Much of this site on the flagellar protein FliL is β-strand, and it poses a mixed chemical problem. Nonpolar side chains lie close to charged ones and to backbone groups that need hydrogen-bond partners. A binder must cover the greasy surface while compensating any polar groups it takes out of water.

The FliL target sequence: MTKKSLFAGLLLIISQIFSPAIHAEEEVAPQMGYFTLAPDLTTNFVTTGKKLGYIQIRVDILVADNRDLPQLERHNPQIRNALVEVLGQQPEQRIKSLAGREEIRKECLTAINELLLAETGKTLAVDLLFTKYIYQ

The starting design, a 72-residue minibinder: SVIELILEAGRILAEPDRKAYAGEDYELSPEKRARFEELLRELSAKVPPEERVEVFKLIISAGVILALTEPQ

In silico complex, binder last:
């Protein structure tokens, strides 16, 4: 064993300690994320008249770390189904009221996070926004 | 500047909240959606990871406050 070999080994160890902090696994720093559920959710609801109501909703999901967006995309069909189920249970007066819309939004967030917890082990959704909310 | 970014993001969200209060339809325009995403990217450069949930809460709160307090 030579002193040069020991010095080279020590330098490699030191660079391993600093390399992860400097060279980035974080080279692309994780960003806040914004997942748009596509296509828009469309469903009917029962009105007080003889006609079925029609609602079209765009759902955007906020995540603290955009590296989790592939997990949301992977579970897009299950997320969509969970939201359709929540919306399909709603009466007209809840859909059309401010308080009802907020209650529905929170129920959707809970349903998504229950699904994501079961599928990924984490409640990935920080919040949920309706960026389209159109009814007839 | 972080505060300014939060307020701008919140103002974008104020439009859907204002429409909801008025009982009106709303769809966020593609331009506003793109700007909101850009603001999140800018905020990510300035906000450490442990504060990001709080930043989202502030953005959403700002949207509600602006919807309730600003004229249409």

All structures and binding outcomes here are computational estimates, and none has been measured.

At the start, the binder's first helix rests on FliL's L98, R101 and L129. The following loop forms backbone hydrogen bonds with FliL's T131 and Y133, while the second and third helices cover the target's M32, Y34, L62 and V126. Each trial modifies the best design so far, called the incumbent, and is judged against it. Substitutions always refer to the binder.

## Trial 1: Position 56

F56W is predicted to impair binding. In the third helix, the binder's F56 sits against a nonpolar patch formed by FliL's M32, L62, V63 and V126. With tryptophan, the binder cannot be placed reliably. The larger ring may be too bulky for this patch, and the starting design remains the incumbent.

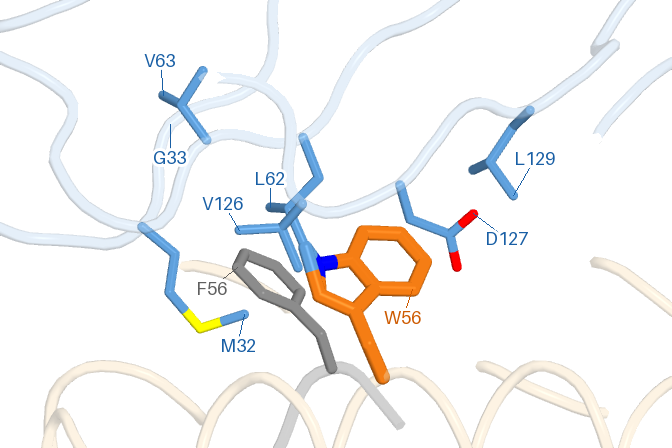
F56W is shown near FliL's M32, L62, V63 and V126, with the old side chain gray, the new one orange and target residues blue. Dashes in these pictures mark polar contacts in a single prediction; some don't hold up in repeat predictions, and the text doesn't count them.

## Trial 2: Positions 13, 20 and 53

L13V/A20R/V53I is inferior by the score. The original side chains touch FliL's L129, R101 and V126, respectively, but the variant's docking is uncertain. An arginine beside the target's R101 could cause charge repulsion, although that effect cannot be separated from the other two substitutions. All three are dropped.

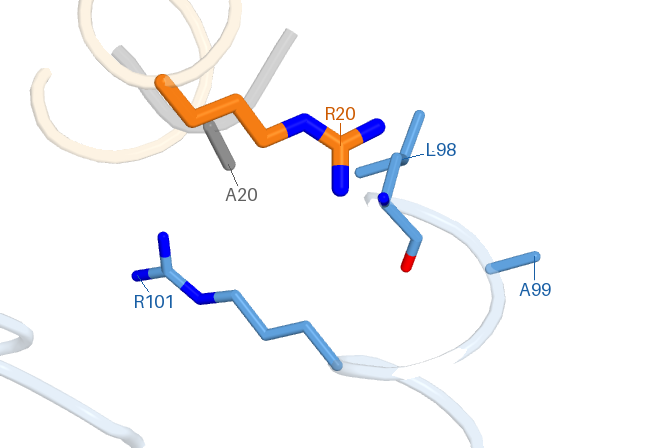
A20R is shown near FliL's L98, A99 and R101, with the variant laid onto the earlier pose.

## Trial 3: Position 25

With D25F, the modelled interaction gets weaker. The binder's loop residue D25 lies against FliL's I134, which might seem a natural partner for phenylalanine. Yet no dependable arrangement emerges, so there are no new contacts to explain the loss. A nonpolar neighbour does not guarantee a place for an aromatic ring, and the aspartate stays.

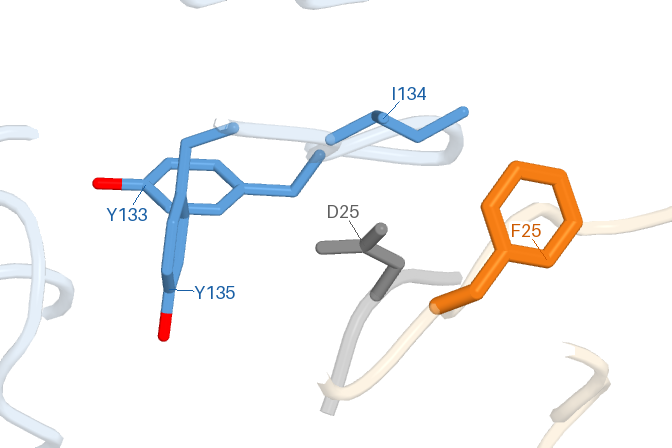
D25F is overlaid on the earlier pose beside FliL's Y133, I134 and Y135.

## Trial 4: Position 56

F56I is superior by the score. Isoleucine keeps the contacts with FliL's M32, L62 and V126 and gives up the one with V63. Taken with the tryptophan result, this suggests that a compact aliphatic side chain fits the patch more comfortably than a ring, even while touching less of it. The F56I design becomes the incumbent.

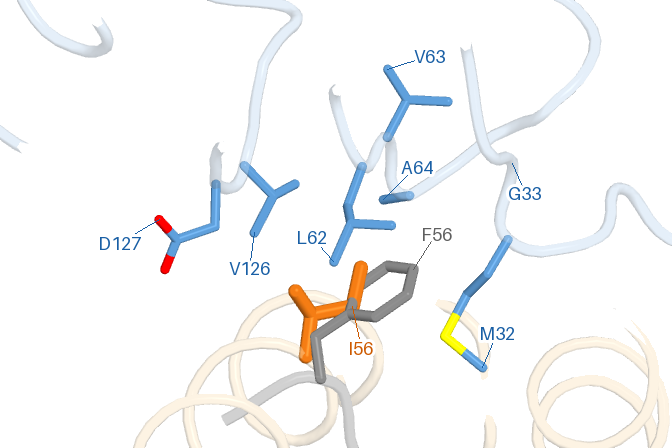
F56I is shown among FliL's M32, L62, V63 and V126.

## Trial 5: Positions 13, 43 and 56

L13M/L43I/I56R is predicted to impair binding severely. In the incumbent, L13 meets FliL's L129, second-helix L43 grazes FliL's M32, and I56 occupies the nonpolar patch. The variant has no trustworthy placement. Burying arginine's charge among hydrophobic groups is a plausible cause, though it is not tested alone. The incumbent stands.

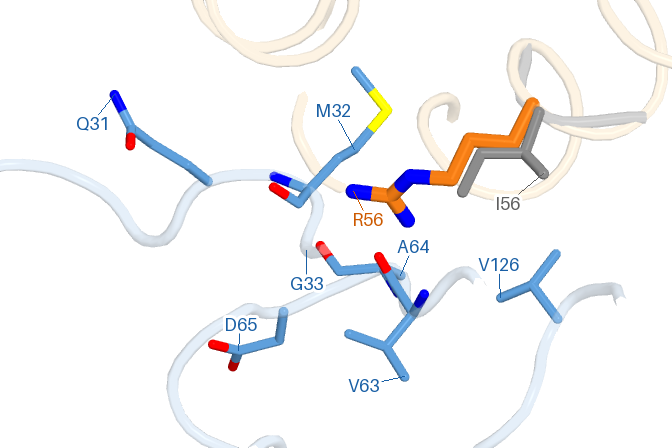
I56R is laid onto the earlier pose near FliL's M32, V63 and V126.

## Trial 6: Positions 36, 37 and 53

F36I/E37D/V53L is far inferior by the score. On the binder's second helix, F36 lies against FliL's Y34 and L62, and E37 brushes the same tyrosine. Third-helix V53 meets FliL's V126. Each substitution preserves polarity while changing shape, yet the complex can no longer be modelled with confidence. Shape may therefore matter at one or more of these positions, and the set is discarded.

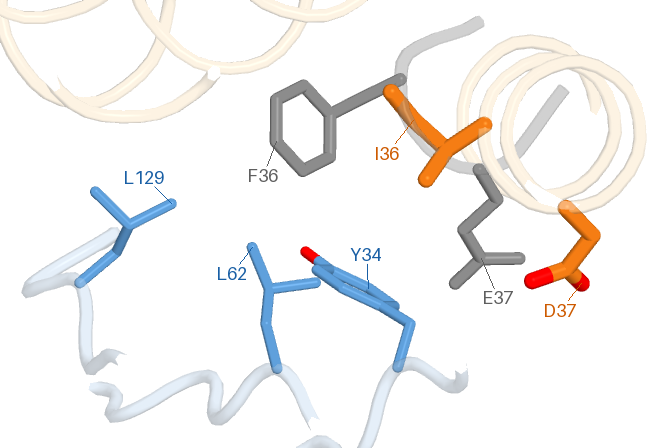
F36I/E37D is shown with FliL's Y34, L62 and L129.

## Trial 7: Position 26

Y26P makes the modelled interaction weaker. In the incumbent, this loop tyrosine only skims FliL's T131 and K132. Proline settles against that lysine, and the binder's E37 gains a hydrogen bond to FliL's Y34, but the binder's D25 loses contact with FliL's I134. Proline restricts the backbone and lacks an amide hydrogen, so it may suit a loop running beside a strand poorly. It is not kept.

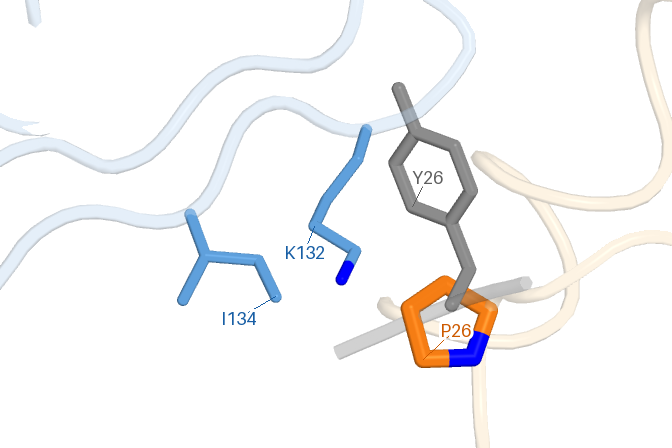
Y26P is shown beside FliL's K132 and I134, with the old binder laid onto the new pose.

## Trial 8: Positions 16, 26 and 36

With P16R/Y26M/F36W, the modelled interaction gets much weaker. Beforehand, first-helix P16 has no consistent target contact, Y26 touches FliL only lightly, and F36 rests on FliL's Y34 and L62. Afterwards, the binding geometry is unresolved. Crowding by tryptophan is one possibility, but the other substitutions could also disturb the binder. None is retained.

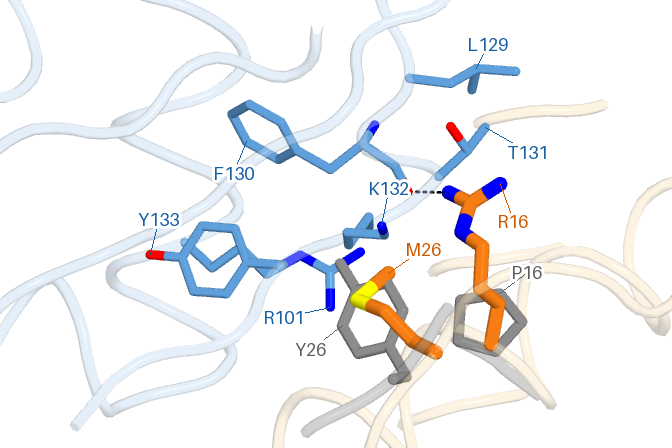
P16R/Y26M is shown near FliL's R101, T131, K132 and Y133.

## Trial 9: Positions 36, 41 and 60

F36Y/R41K/I60L is far inferior by the score. The incumbent's F36 contacts FliL's Y34 and L62, its R41 contacts FliL's Q31, and its third-helix I60 contacts FliL's L62 and D127. The variant yields no convincing complex and is set aside. Three replacements of F36 have now accompanied large losses, which hints that phenylalanine fits well, although each came with other substitutions.

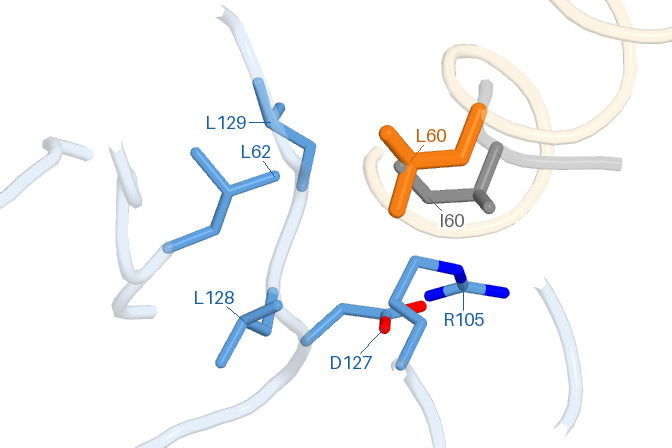
I60L is shown among FliL's L62, R105, D127 and L129.

## Trial 10: Position 23

G23S is predicted to impair binding greatly. The loop glycine makes no steady contact with the target, and serine just reaches FliL's Y135. Elsewhere, the binder's V64 gains contact with FliL's E102, but its D17 loses a salt bridge to FliL's R101 and its L40 leaves FliL's M32. Glycine allows backbone angles that other residues disfavor, so replacing it may alter how the helices sit. The glycine stays.

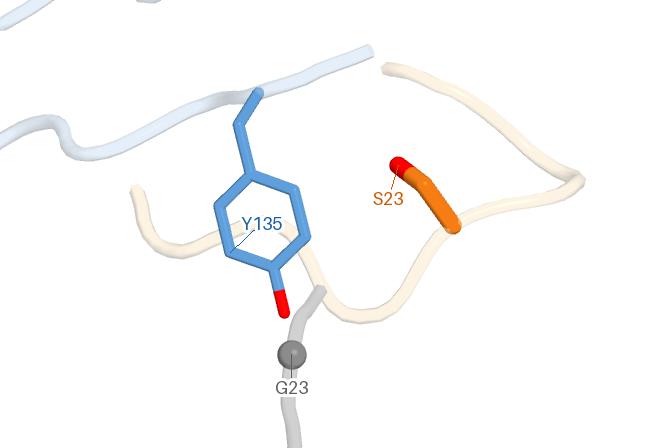
G23S is shown near FliL's Y135, with the old binder superimposed on the new pose.

## Trial 11: Position 60

I60H is predicted to improve binding greatly. Isoleucine touches FliL's L62 and D127 but offers the aspartate no polar partner. Histidine lies against the target's R105 and D127 and forms a hydrogen bond to the latter. That better chemical match probably contributes, although the binder's pose also shifts, so the gain may extend beyond one bond. I60H joins F56I in the incumbent.

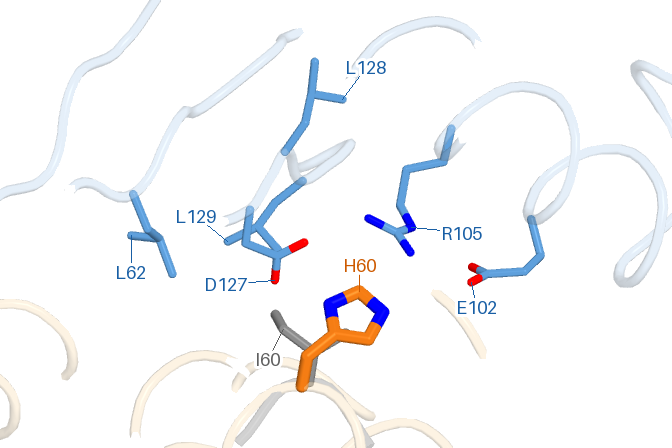
I60H is shown with FliL's L62, R105 and D127.

## Trial 12: Position 28

With L28I, the modelled interaction gets much weaker. The loop's L28 both rests against FliL's T131 and shares a backbone hydrogen bond with it. Isoleucine keeps only the packing. The binder's Y26 also loses its contact with FliL's T131 and its backbone bond to FliL's Y133. In this sequence context, branching close to the backbone may pull the loop out of its pairing with the strand. Leucine is retained.

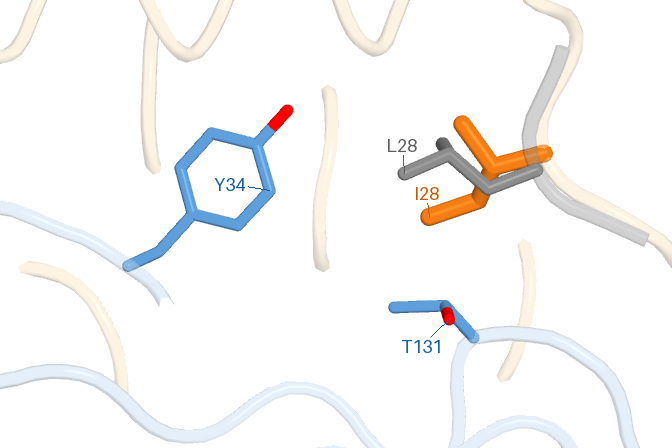
L28I is shown beside FliL's Y34 and T131.

## Trial 13: Positions 25, 37 and 57

D25N/E37R/K57L is superior by the score. Asparagine keeps the contact with FliL's I134 and adds a hydrogen bond to the backbone of FliL's Y135; its amide can donate a hydrogen, as a charged aspartate cannot. Arginine lies against FliL's Y34, as glutamate did. In the third helix, leucine packs against FliL's V126, which lysine only grazed.

The backbone of the binder's L28 also gains a hydrogen bond to FliL's R58, while the binder's R33 leaves FliL's Y34 for that same arginine despite their like charges. No single substitution can take the credit, and all three enter the incumbent.

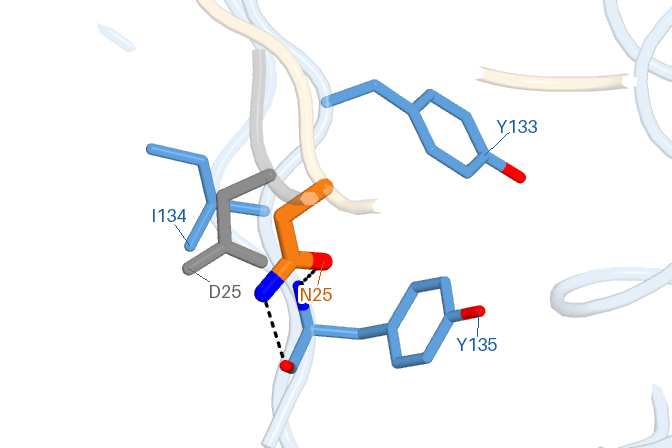
D25N is shown beside FliL's Y133, I134 and Y135.

## Trial 14: Positions 28, 30 and 52

L28I/P30E/R52A leaves the modelled interaction essentially unchanged. This time isoleucine preserves the hydrogen bonds to FliL's T131 and R58, suggesting that its earlier cost depends on the surrounding sequence. Binder position 30, in the second helix, has no stable target contact before or after.

In the third helix, alanine gives up arginine's hydrogen bond to the backbone of FliL's P30, but still touches FliL's M32 and now also its A64. The binder's P49 and V55 gain contacts with the target's P30 and M32, respectively, perhaps compensating. The incumbent is kept.

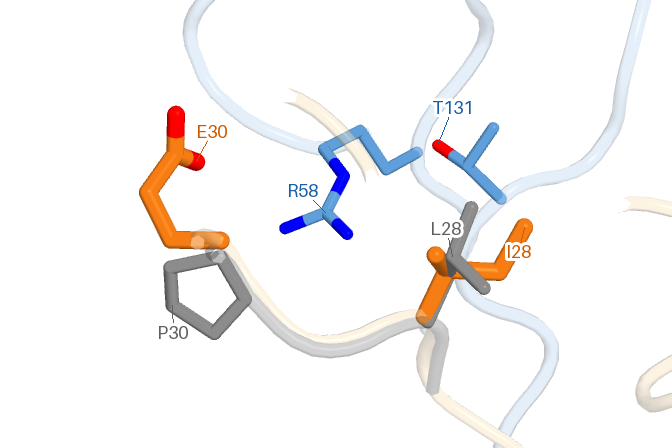
The binder's L28I/P30E is shown with FliL's R58 and T131.

## Trial 15: Position 27

E27L is far inferior by the score. The loop glutamate forms salt bridges with FliL's R58 and K132. Leucine instead contacts the target's R101, F130, T131 and Y133 and makes a backbone bond to T131.

The binder's F36 gains contact with FliL's L129, but its Y21 leaves FliL's L98, and its N25 and Y26 lose their hydrogen bonds to FliL's Y135 and Y133. The salt bridges appear to hold the loop in register, a role that added packing does not seem to replace. The glutamate stays.

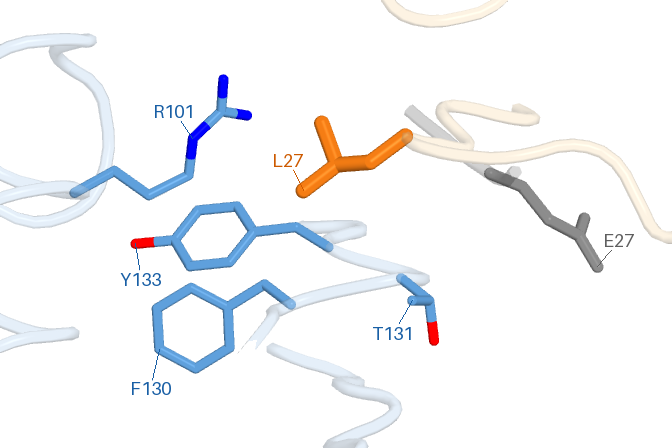
E27L is shown near FliL's R101, F130, T131 and Y133, with the old binder laid onto the new pose.

## Trial 16: Positions 21, 28 and 60

Y21L/L28I/H60R is about level with the incumbent by the score. Leucine takes over tyrosine's first-helix contact with FliL's L98, and isoleucine again preserves the bonds to FliL's T131 and R58. Arginine replaces histidine's hydrogen bond to FliL's D127 with a salt bridge and bonds to the backbone of FliL's L128, but brings its charge close to FliL's R105.

The binder's D17 and A20 also gain contact with FliL's L98, and its F36 with FliL's L129. Attraction and repulsion may roughly cancel, though the substitutions are not tested separately. The incumbent remains.

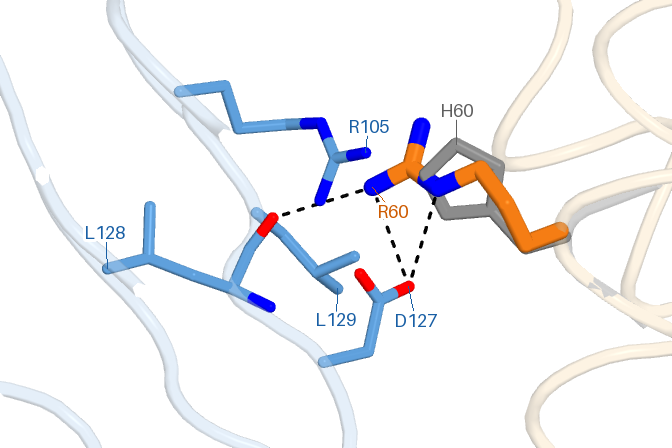
H60R is shown among FliL's R105, D127, L128 and L129.

## What FliL wants from a binder

The best design comes from trial 13 and carries D25N/E37R/F56I/K57L/I60H. It is far superior to the start by the score, and its interface is predicted with confidence.

Its sequence: SVIELILEAGRILAEPDRKAYAGENYELSPEKRARFRELLRELSAKVPPEERVEVILLIHSAGVILALTEPQ

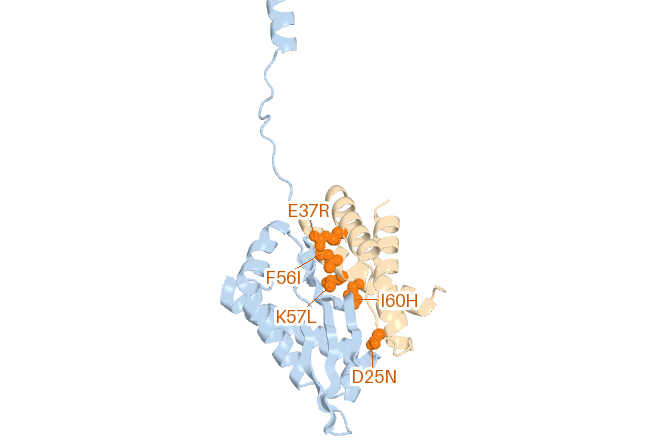
The final complex is shown with FliL pale blue, the binder pale orange and the side chains that differ from the start as orange spheres.

The clearest lessons come from single substitutions in the third helix. The predictions favor a compact hydrophobic side chain at binder position 56, with isoleucine covering FliL's M32, L62 and V126. At position 60, they favor a hydrogen-bond partner for FliL's D127: histidine brings a large gain, and arginine appears tolerated in combination.

In the binder's loop, the predictions favor glycine at 23, glutamate at 27 to engage FliL's R58 and K132, and intact backbone pairing from 26 and 28 to FliL's Y133 and T131. The binder's N25, R37 and L57 are supported as a group. Its F36 and L40 cover the surface around FliL's Y34, although the case for keeping F36 rests on combined substitutions.

The predictions argue against bulky rings at binder positions 25 and 56, proline at 26 and, less certainly, charge at 56. They also disfavor extra nonpolar contact when it comes at the expense of the loop's salt bridges and its pairing with the target strand.